Q: What is the target, and where is its site?

A: It is human tyrosine-protein phosphatase non-receptor type 20, or PTPN20. The site spans a strand, nearby loops and neighbouring helices. Every structure and outcome here is computed, with no laboratory measurement.

Q: The target sequence is: IMQEFMALELKNLPGEFNSGNQPSNREKNRYRDILPYDSTRVPLGKSKDYINASYIRIVNCGEEYFYIATQGPLLSTIDDFWQMVLENNSNVIAMITREIEGGIIKCYHYWPISLKKPLELKHFRVFLENYQILQYFIIRMFQVVEKSTGTSHSVKQLQFTKWPDHGTPASADSFIKYIRYARKSHLTGPMVVHCSAGIGRTGVFLCVDVVFCAIVKNCSFNIMDIVAQMREQRSGMVQTKEQYHFCYDIVLEV

The starting binder, a nanobody, is: QVQLQESGGGLVQPGGSLRLSCAASGFTFSSYHMSWVRQAPGEGREWVSGISSSGGSTEYADSVKGRFTIARDNVKNTLYLLMDSLKSDDTAVYYCAKDARYTSFDIMELFDSWGQGTQVTVSS

Computed backbone of the complex, before any changes:
């Protein structure tokens, strides 16, 4: 396991970060050094405007699994985030962070605060239709309405709330339930997955989801290969050896 | 047929106490984890507390830790919630919920049975 992770860390991947490094896009990045590759970044609208987000396509056993891996939205990028979700027809958002962890803001509160008052954005109105607070995650159902057309889109947000400030969850069972519920909830578009930076916990989620889908289909899988594919499309996916080891730990629990 | 019947709710002043009960029938009660879930008016449902099938392990939402105690009596097929130091924020309908069994992999439901609830109101 450790040798696999070191091999992934040493691999020299070609790719450029010109869009994320532009001065005009500097404020759109939560972390200066965590940027999408130009070739796989998610464009916004016809102008192909910038958001810190990457398309991830993982191939296993002839099946393709599509995701958007992205950072936790900033105050200045909330409109962009919802635009990305709608333009890609995504119906699931997996949020693998609390808003504040250890006194540090990890993700801005980008959704409506209550059932009573929608979130008013420049081009959209987001309604919170229902929510359920479970032991390990929160389920939120949104209706997103484009103001100009009146067109609406249903989005389910699943927020995992029990990832520890340091390390990985002690209980794999709760994270397994979360991932399987997210997969069951998926209907359209790439699954949008984020944590704070969009590479660590997000990478673990994507890896384990693909493995579980392979197990259901009685197909082979290789965790090193899955993580290698992710890293080609967004730099540094699965950040630490502890997170990499956790991918194996979860799979062995099953 | 699974039946869950909550009772023990009522009106109480802040700082007061209540004891909720849930009578269970139609399944082998001692084989399942059980939970309390609440729903305030105009809000979503919130998991409050859970207890293992044997009663040996309990867990609580952060909002109720130190104030609520979950217990079960597997002889009487009854689940309990002892609520102390009640606050206005605890006003809700409280439901008893049977935890769904998971196959090793294909989890279809998180909770598969619910009672009709009992109203708890904390106000002056």
């Amino acid at each position: 396991i450790m040798q696999e992770f070191m091999a992934l860390e040493l691999k020299n991947l070609p790719g450029e970060f010109n869009s994320g490094n532009q001065p005009s896009n500097r404020e759109k990045n939560r972390y200066r050094d965590i940027l999408p590759y130009d070739s796989t970044r998610v464009p916004l609208g016809k102008s192909k405007d910038y958001i810190n987000a990457s398309y991830i396509r993982i191939v296993n056993c002839g099946e393709e699994y599509f995701y958007i891996a992205t950072q936790g939205p900033l105050l200045s990028t909330i409109d962009d985030f919802w635009q990305m979700v709608l333009e890609n027809n995504s119906n699931v958002i997996a949020m693998i962070t609390r808003e504040i962890e250890g006194g540090i803001i990890k993700c801005y509160h980008y959704w409506p605060i209550s059932l009573k008052k929608p979130l008013e954005l420049k081009h959209f109105r987001v309604f919170l239709e229902n929510y359920q607070i479970l032991q390990y995650f929160i389920i939120r159902m949104f209706q997103v309405v484009e103001k100009s057309t009146g067109t609406s889109h249903s989005v389910k947000q699943l927020q995992f709330t029990k990832w520890p400030d340091h390390g990985t969850p002690a209980s794999a069972d709760s994270f397994i339930k979360y991932i399987r519920y997210a997969r069951k909830s998926h209907l359209t578009g790439p699954m949008v997955v984020h944590c704070s930076a969009g590479i660590g916990r997000t990478g673990v989620f994507l890896c384990v989801d693909v493995v579980f889908c392979a197990i259901v289909k009685n197909c082979s899988f290789n965790i090193m290969d899955i993580v290698a594919q992710m890293r080609e499309q967004r730099s540094g996916m699965v950040q630490t050896k502890e997170q990499y080891h956790f991918c194996y730990d979860i799979v062995l629990e099953v | 047929q699974v039946q869950l019947q909550e009772s023990g709710g009522g009106l109480v002043q802040p700082g007061g106490s209540l004891r909720l009960s849930c009578a269970a029938s139609g399944f082998t009660f001692s084989s399942y984890h059980m939970s309390w879930v609440r729903q305030a008016p105009g809000e979503g449902r919130e998991w409050v507390s859970g207890i293992s099938s044997s009663g040996g392990s309990t867990e609580y939402a952060d909002s109720v830790k130190g104030r609520f105690t979950i217990a079960r009596d597997n002889v009487k097929n009854t689940l309990y919630l002892l609520m102390d130091s009640l606050k206005s924020d605890d006003t809700a309908v409280y439901y008893c919920a049977k935890d769904a069994r998971y196959t090793s992999f294909d989890i279809m439901e998180l909770f598969d049975s619910w009672g009709q609830g009992t109203q708890v109101t904390v106000s002056s």

Numbering each chain sequentially, how do they meet?

A: Nanobody framework residues Glu43 to Trp47 lie along target Tyr131 to Gln135, partly pairing backbone to backbone. The nanobody's third binding loop, CDR3, reaches the helices.

Q: Does the nanobody bind more or less avidly with Glu59 to Asp and Tyr102 to Trp?

A: More avidly, by prediction, and both carry forward. Asp59 keeps a hydrogen bond to target Gln135 but drops one to Tyr136. At position 102, packing shifts from target Lys177 to Ile176, a plausible partner for the larger ring. Either mutation could be responsible.

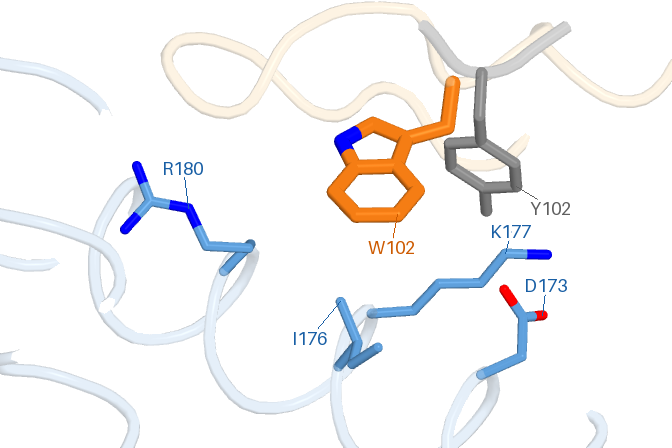
Tyr102 to Trp, with the old side chain gray, the new orange, and target Asp173, Ile176, Lys177 and Arg180 blue. Here and below, any dashes link polar atoms that lie close in one sampled model; a bond that most other predictions lack is treated as absent in the text.

Q: True or false: Asp59 to Lys with Asp99 to Glu would cost some binding.

A: True, predicted binding falls sharply, and no reliable pose emerges. Asp59 bonds to target Gln135, while Asp99 has no steady partner. The charge reversal may be responsible, but this step cannot separate the mutations.

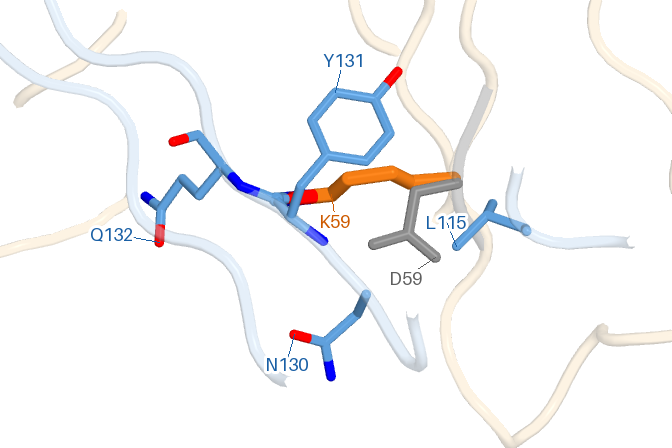
Asp59 to Lys, with the old binder overlaid on the new pose, near target Asn130, Tyr131 and Gln132.

Q: How should Glu109 to Trp rank against the running best?

A: Far below it in predicted binding. Glu109 only grazes target Lys184, yet the variant cannot be placed with confidence. That faint contact does not explain the loss.

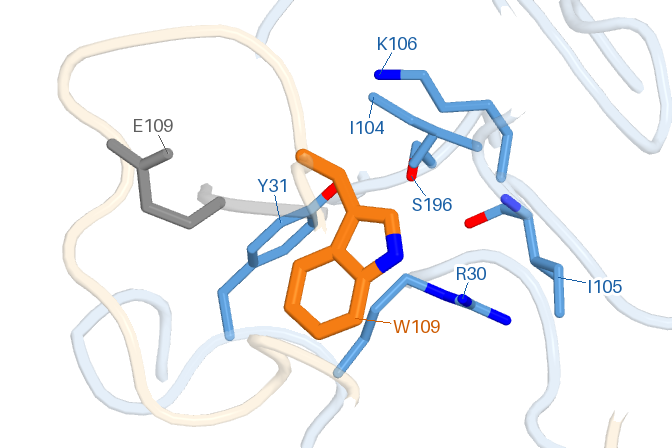
Glu109 to Trp, overlaid on the new pose near target Arg30, Tyr31 and Ile105.

Q: What is predicted for complex formation with Asp99 to Lys and Phe105 to Tyr?

A: It is strongly disfavoured, with no dependable pose. Phe105 rests against target Ile215, Val216 and Val254, a greasy patch that may not suit a hydroxyl. Asp99 lacks a steady contact, but reversing its charge could also matter.

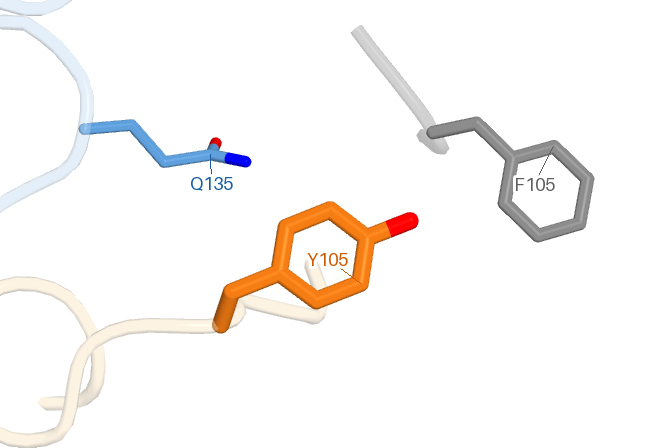
Phe105 to Tyr, overlaid on the new pose near target Gln135.

Q: What follows from Trp102 to Tyr with Phe105 to Thr?

A: Decline, and a large one in predicted binding. The pose becomes uncertain. Both side chains shrink, possibly weakening the packing of position 102 against target Ile176 and of position 105 against the greasy patch.

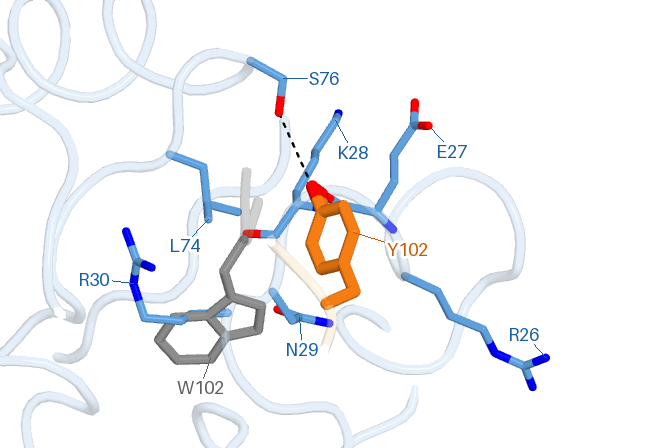
Trp102 to Tyr, overlaid on the new pose near target Arg26, Lys28 and Arg30.

Q: Is Asp99 to Glu with Leu110 to Tyr enhancing, neutral or detrimental?

A: Enhancing for predicted affinity, so both join the running best. The longer Glu99 reaches target Lys177 to form a salt bridge. Tyr110 keeps leucine's packing against target Leu134 and Phe137, though not Tyr181. Binder Asp106 gains a salt bridge to target Lys184, while binder Phe105 leaves target Ile215 and Val254. Neither mutation can take sole credit.

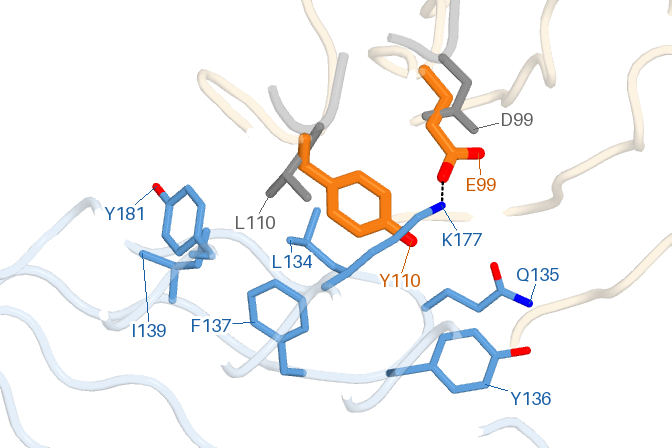
Leu110 to Tyr and Asp99 to Glu, with target Leu134, Phe137, Lys177 and Tyr181.

Q: Is binding more or less avid with Tyr110 to Leu and Phe111 to Met?

A: Much less avid, as modelled, with no settled pose. Both rings contact target Leu134, and Tyr110 also meets target Phe137. Losing that aromatic packing probably hurts, though each ring's share is unknown.

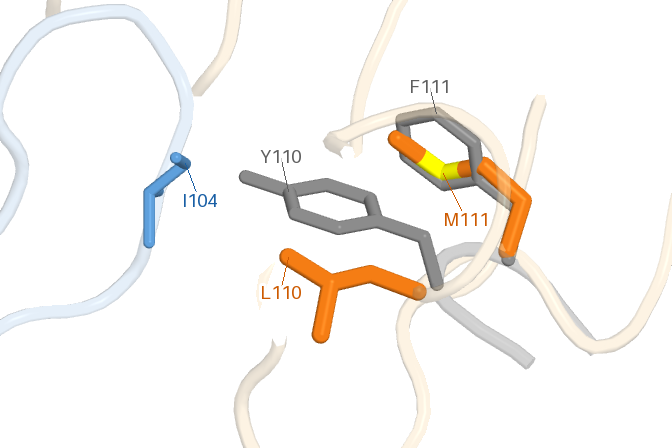
Tyr110 to Leu and Phe111 to Met, overlaid on the new pose near target Ile104.

Q: True or false: Glu99 to Gln would weaken binding.

A: True, the predicted loss is large, and no trustworthy pose remains. Glutamine has similar reach but cannot form the salt bridge to target Lys177, which suggests that the charge matters.

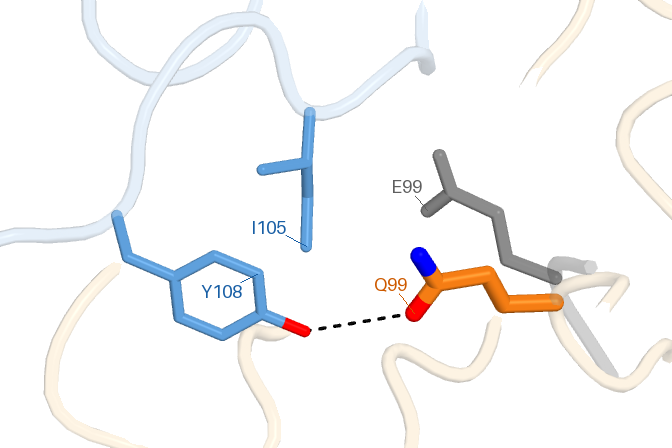
Glu99 to Gln, overlaid on the new pose near target Ile105 and Tyr108.

Q: Where does Met108 to Ser rank?

A: About level with the running best in predicted binding, and it is not kept. Methionine lies against target Lys184, whereas serine just brushes Tyr181. Binder Asp106 loses its salt bridge, but new backbone hydrogen bonds to target Arg180 and Lys184 may compensate.

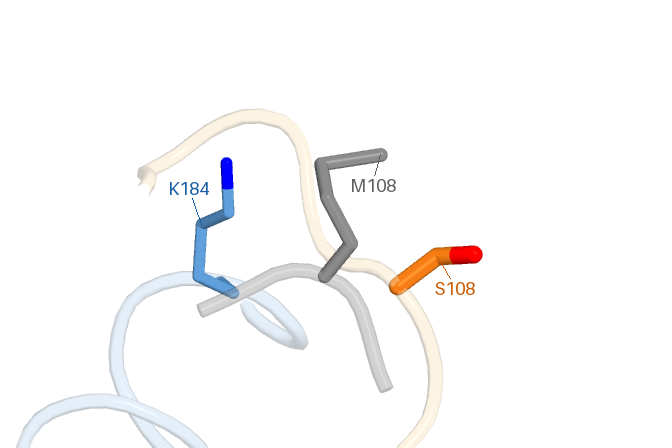
Met108 to Ser, with target Lys184.

Q: What is expected for complex formation with Met108 to Ala?

A: It is predicted to be essentially unaffected, so methionine stays. Alanine trades packing on target Lys184 for a backbone hydrogen bond to Tyr181, and the loop's other bonds shift much as with serine. Methionine's bulk seems dispensable.

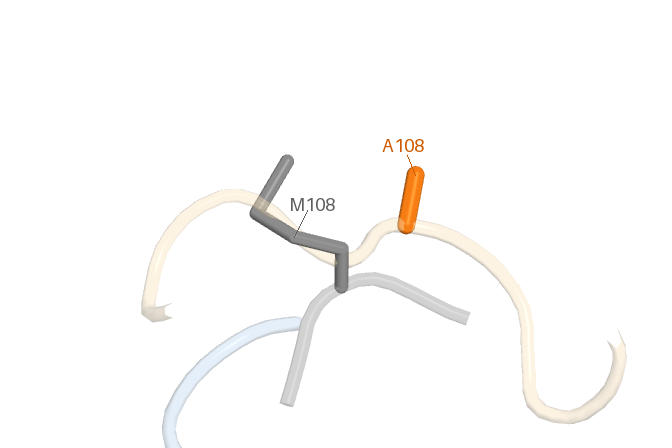
Met108 to Ala, overlaid on the new pose, with no target residue close enough to draw.

Q: Which word describes the effect of Met108 to Pro?

A: Improvement, in predicted binding, and proline is kept. Pro108 and its neighbour Ile107 make backbone hydrogen bonds to target Lys184, whose salt bridge passes from binder Asp106 to Glu109. Since serine and alanine bring no gain, proline's rigidity may be holding the loop in a useful shape.

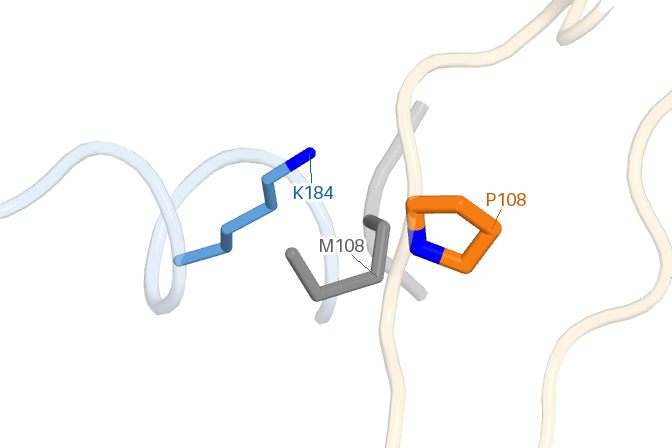
Met108 to Pro, with target Lys184.

Q: How would you classify Glu109 to Lys?

A: Highly detrimental to predicted affinity, leaving no credible pose. Glu109 hydrogen-bonds to target Tyr181 and pairs with Lys184. A positive charge would probably be repelled there.

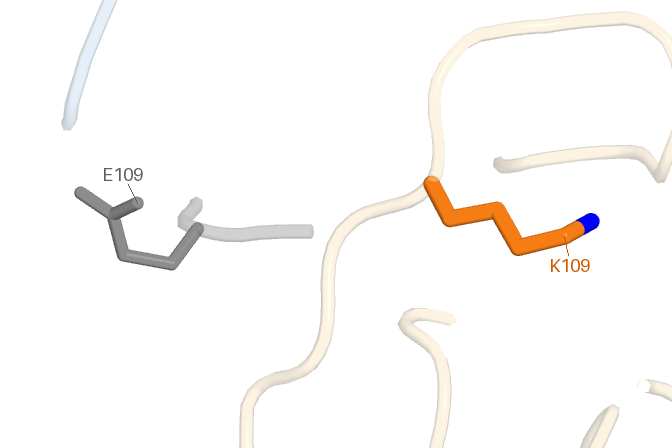
Glu109 to Lys, overlaid on the new pose, with no target residue close enough to draw.

Q: Does the His33 to Lys variant bind more or less avidly?

A: More avidly, by prediction, and it becomes the running best. His33, in the first binding loop, has no steady contact, and lysine only skims target Gln135. Binder Ser104 gains a backbone hydrogen bond to target Arg180, so the benefit may be indirect.

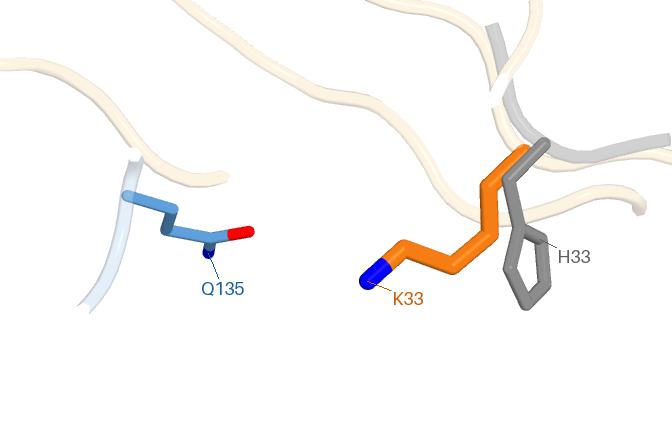
His33 to Lys, with target Gln135.

Q: True or false: Ser104 to Val would sacrifice some binding.

A: True, a great deal, as modelled. Valine touches target Val254 but loses serine's backbone bond to Arg180. Binder Tyr110 leaves target Phe137, and binder Lys33 nears the like-charged target Lys177. Branching right beside the backbone may distort the loop.

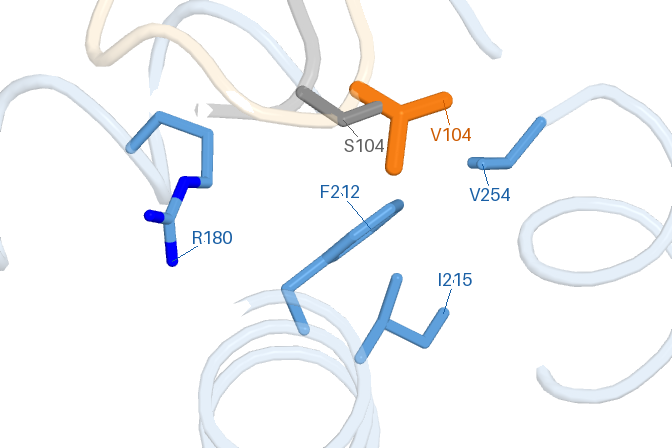
Ser104 to Val, with target Arg180, Phe212, Ile215 and Val254.

Q: How does Ser104 to Leu rank against the running best?

A: Above it in predicted binding, and it carries forward. Leucine keeps the backbone bond and nestles against target Arg180, Phe212 and Val254, although binder Glu109 loses its salt bridge. Being longer than valine and branching farther out, it probably reaches the hydrophobic patch without straining the loop.

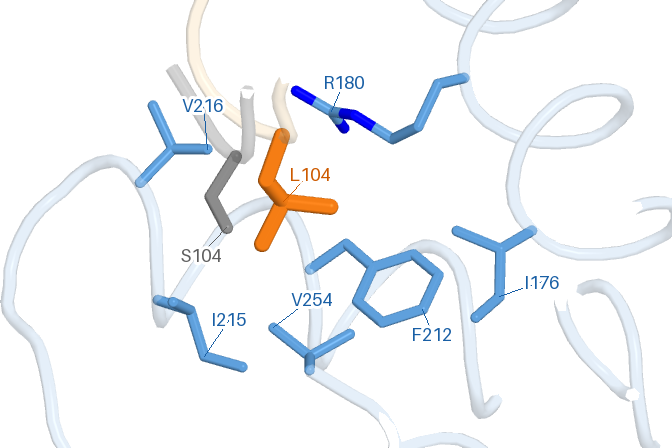
Ser104 to Leu, with target Arg180, Phe212, Val216 and Val254.

Q: What is the prediction for complex formation with Trp102 to Asp?

A: It is disfavoured. Aspartate gains a salt bridge to target Arg180 but gives up the ring's packing against Ile176 and Lys177. Binder Leu104 also loses hold of target Arg180 and Phe212. The new charge pair apparently cannot repay the lost packing.

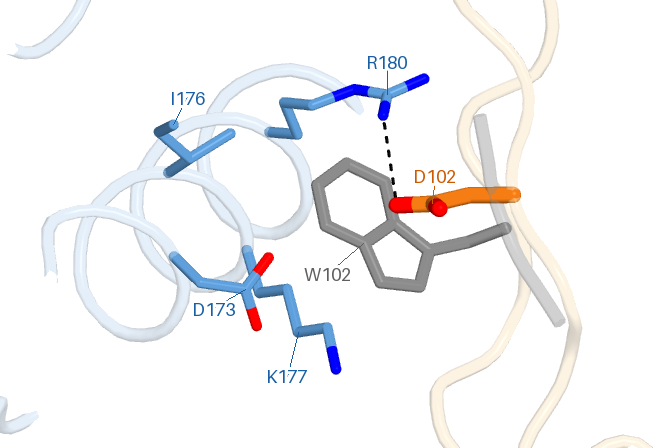
Trp102 to Asp, with target Asp173, Ile176, Lys177 and Arg180.

Q: What comes of Leu104 to Ala with Glu109 to Val?

A: Decline, in computed binding. Alanine still meets target Phe212 but loses Arg180 and Val254. Valine, like glutamate, only grazes target Lys184, and it lacks the complementary charge. Either mutation could contribute.

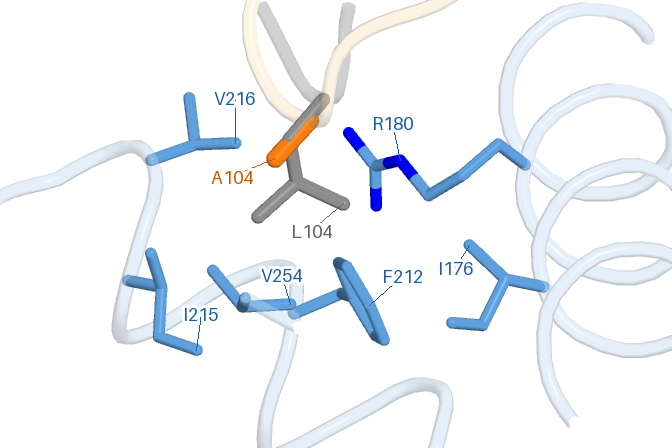
Leu104 to Ala, with target Arg180, Phe212 and Val254.

Q: Is Lys33 to Tyr with Glu109 to Phe enhancing, neutral or detrimental?

A: Strongly detrimental to predicted affinity. Tyr33 preserves the hydrogen bond that Lys33 now makes to target Gln135, while Phe109 finds no steady partner. Binder Leu104 loses target Val254, and binder Ile107 loses packing on target Tyr181 and Lys184. CDR3 seems to loosen, but neither mutation can be singled out.

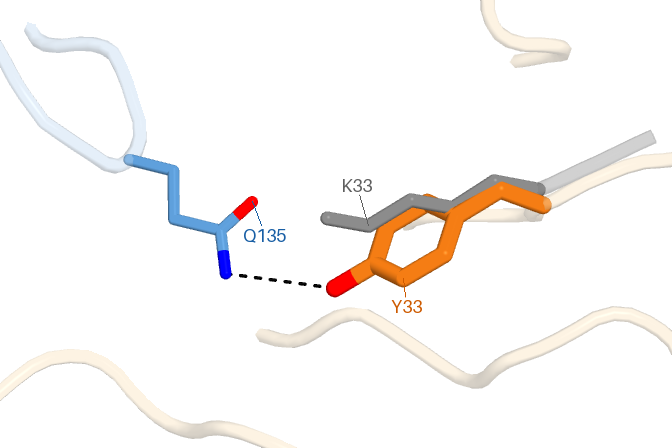
Lys33 to Tyr, with target Gln135.

Q: Which design is best overall?

A: The one with Lys33, Asp59, Glu99, Trp102, Leu104, Pro108 and Tyr110. Its predicted binding ranks far above the start, and its interface is modelled confidently.

Its sequence is: QVQLQESGGGLVQPGGSLRLSCAASGFTFSSYKMSWVRQAPGEGREWVSGISSSGGSTDYADSVKGRFTIARDNVKNTLYLLMDSLKSDDTAVYYCAKEARWTLFDIPEYFDSWGQGTQVTVSS

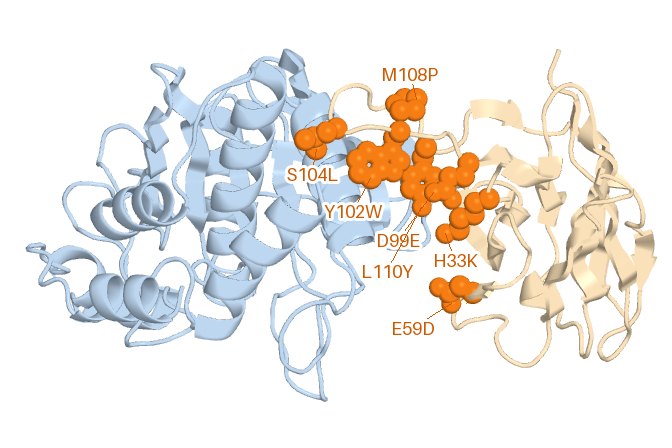
The whole final complex, with the target pale blue, the binder pale orange and side chains that differ from the start as orange spheres.

Q: What does this target want from a binder?

A: The predictions favour a framework paired with target Tyr131 and Ile133, a feature no step mutates, and polar side chains at binder positions 33 and 59 beside target Gln135.

In CDR3 they favour acidic residues facing the target's lysines: Glu99 for Lys177, and Glu109 near Lys184. Every variant replacing Glu109 fares worse, even when its contacts are light. They also favour broad hydrophobic packing, with Trp102 against target Ile176, Leu104 against target Phe212 and Val254, Phe105 against target Val216, and Tyr110 and Phe111 over target Leu134. Proline suits binder position 108, next to Ile107, which lies along target Arg180, Tyr181 and Lys184.

They disfavour removing those negative charges, placing valine at 104, and swapping the loop's aromatic rings for smaller side chains, even in exchange for a salt bridge.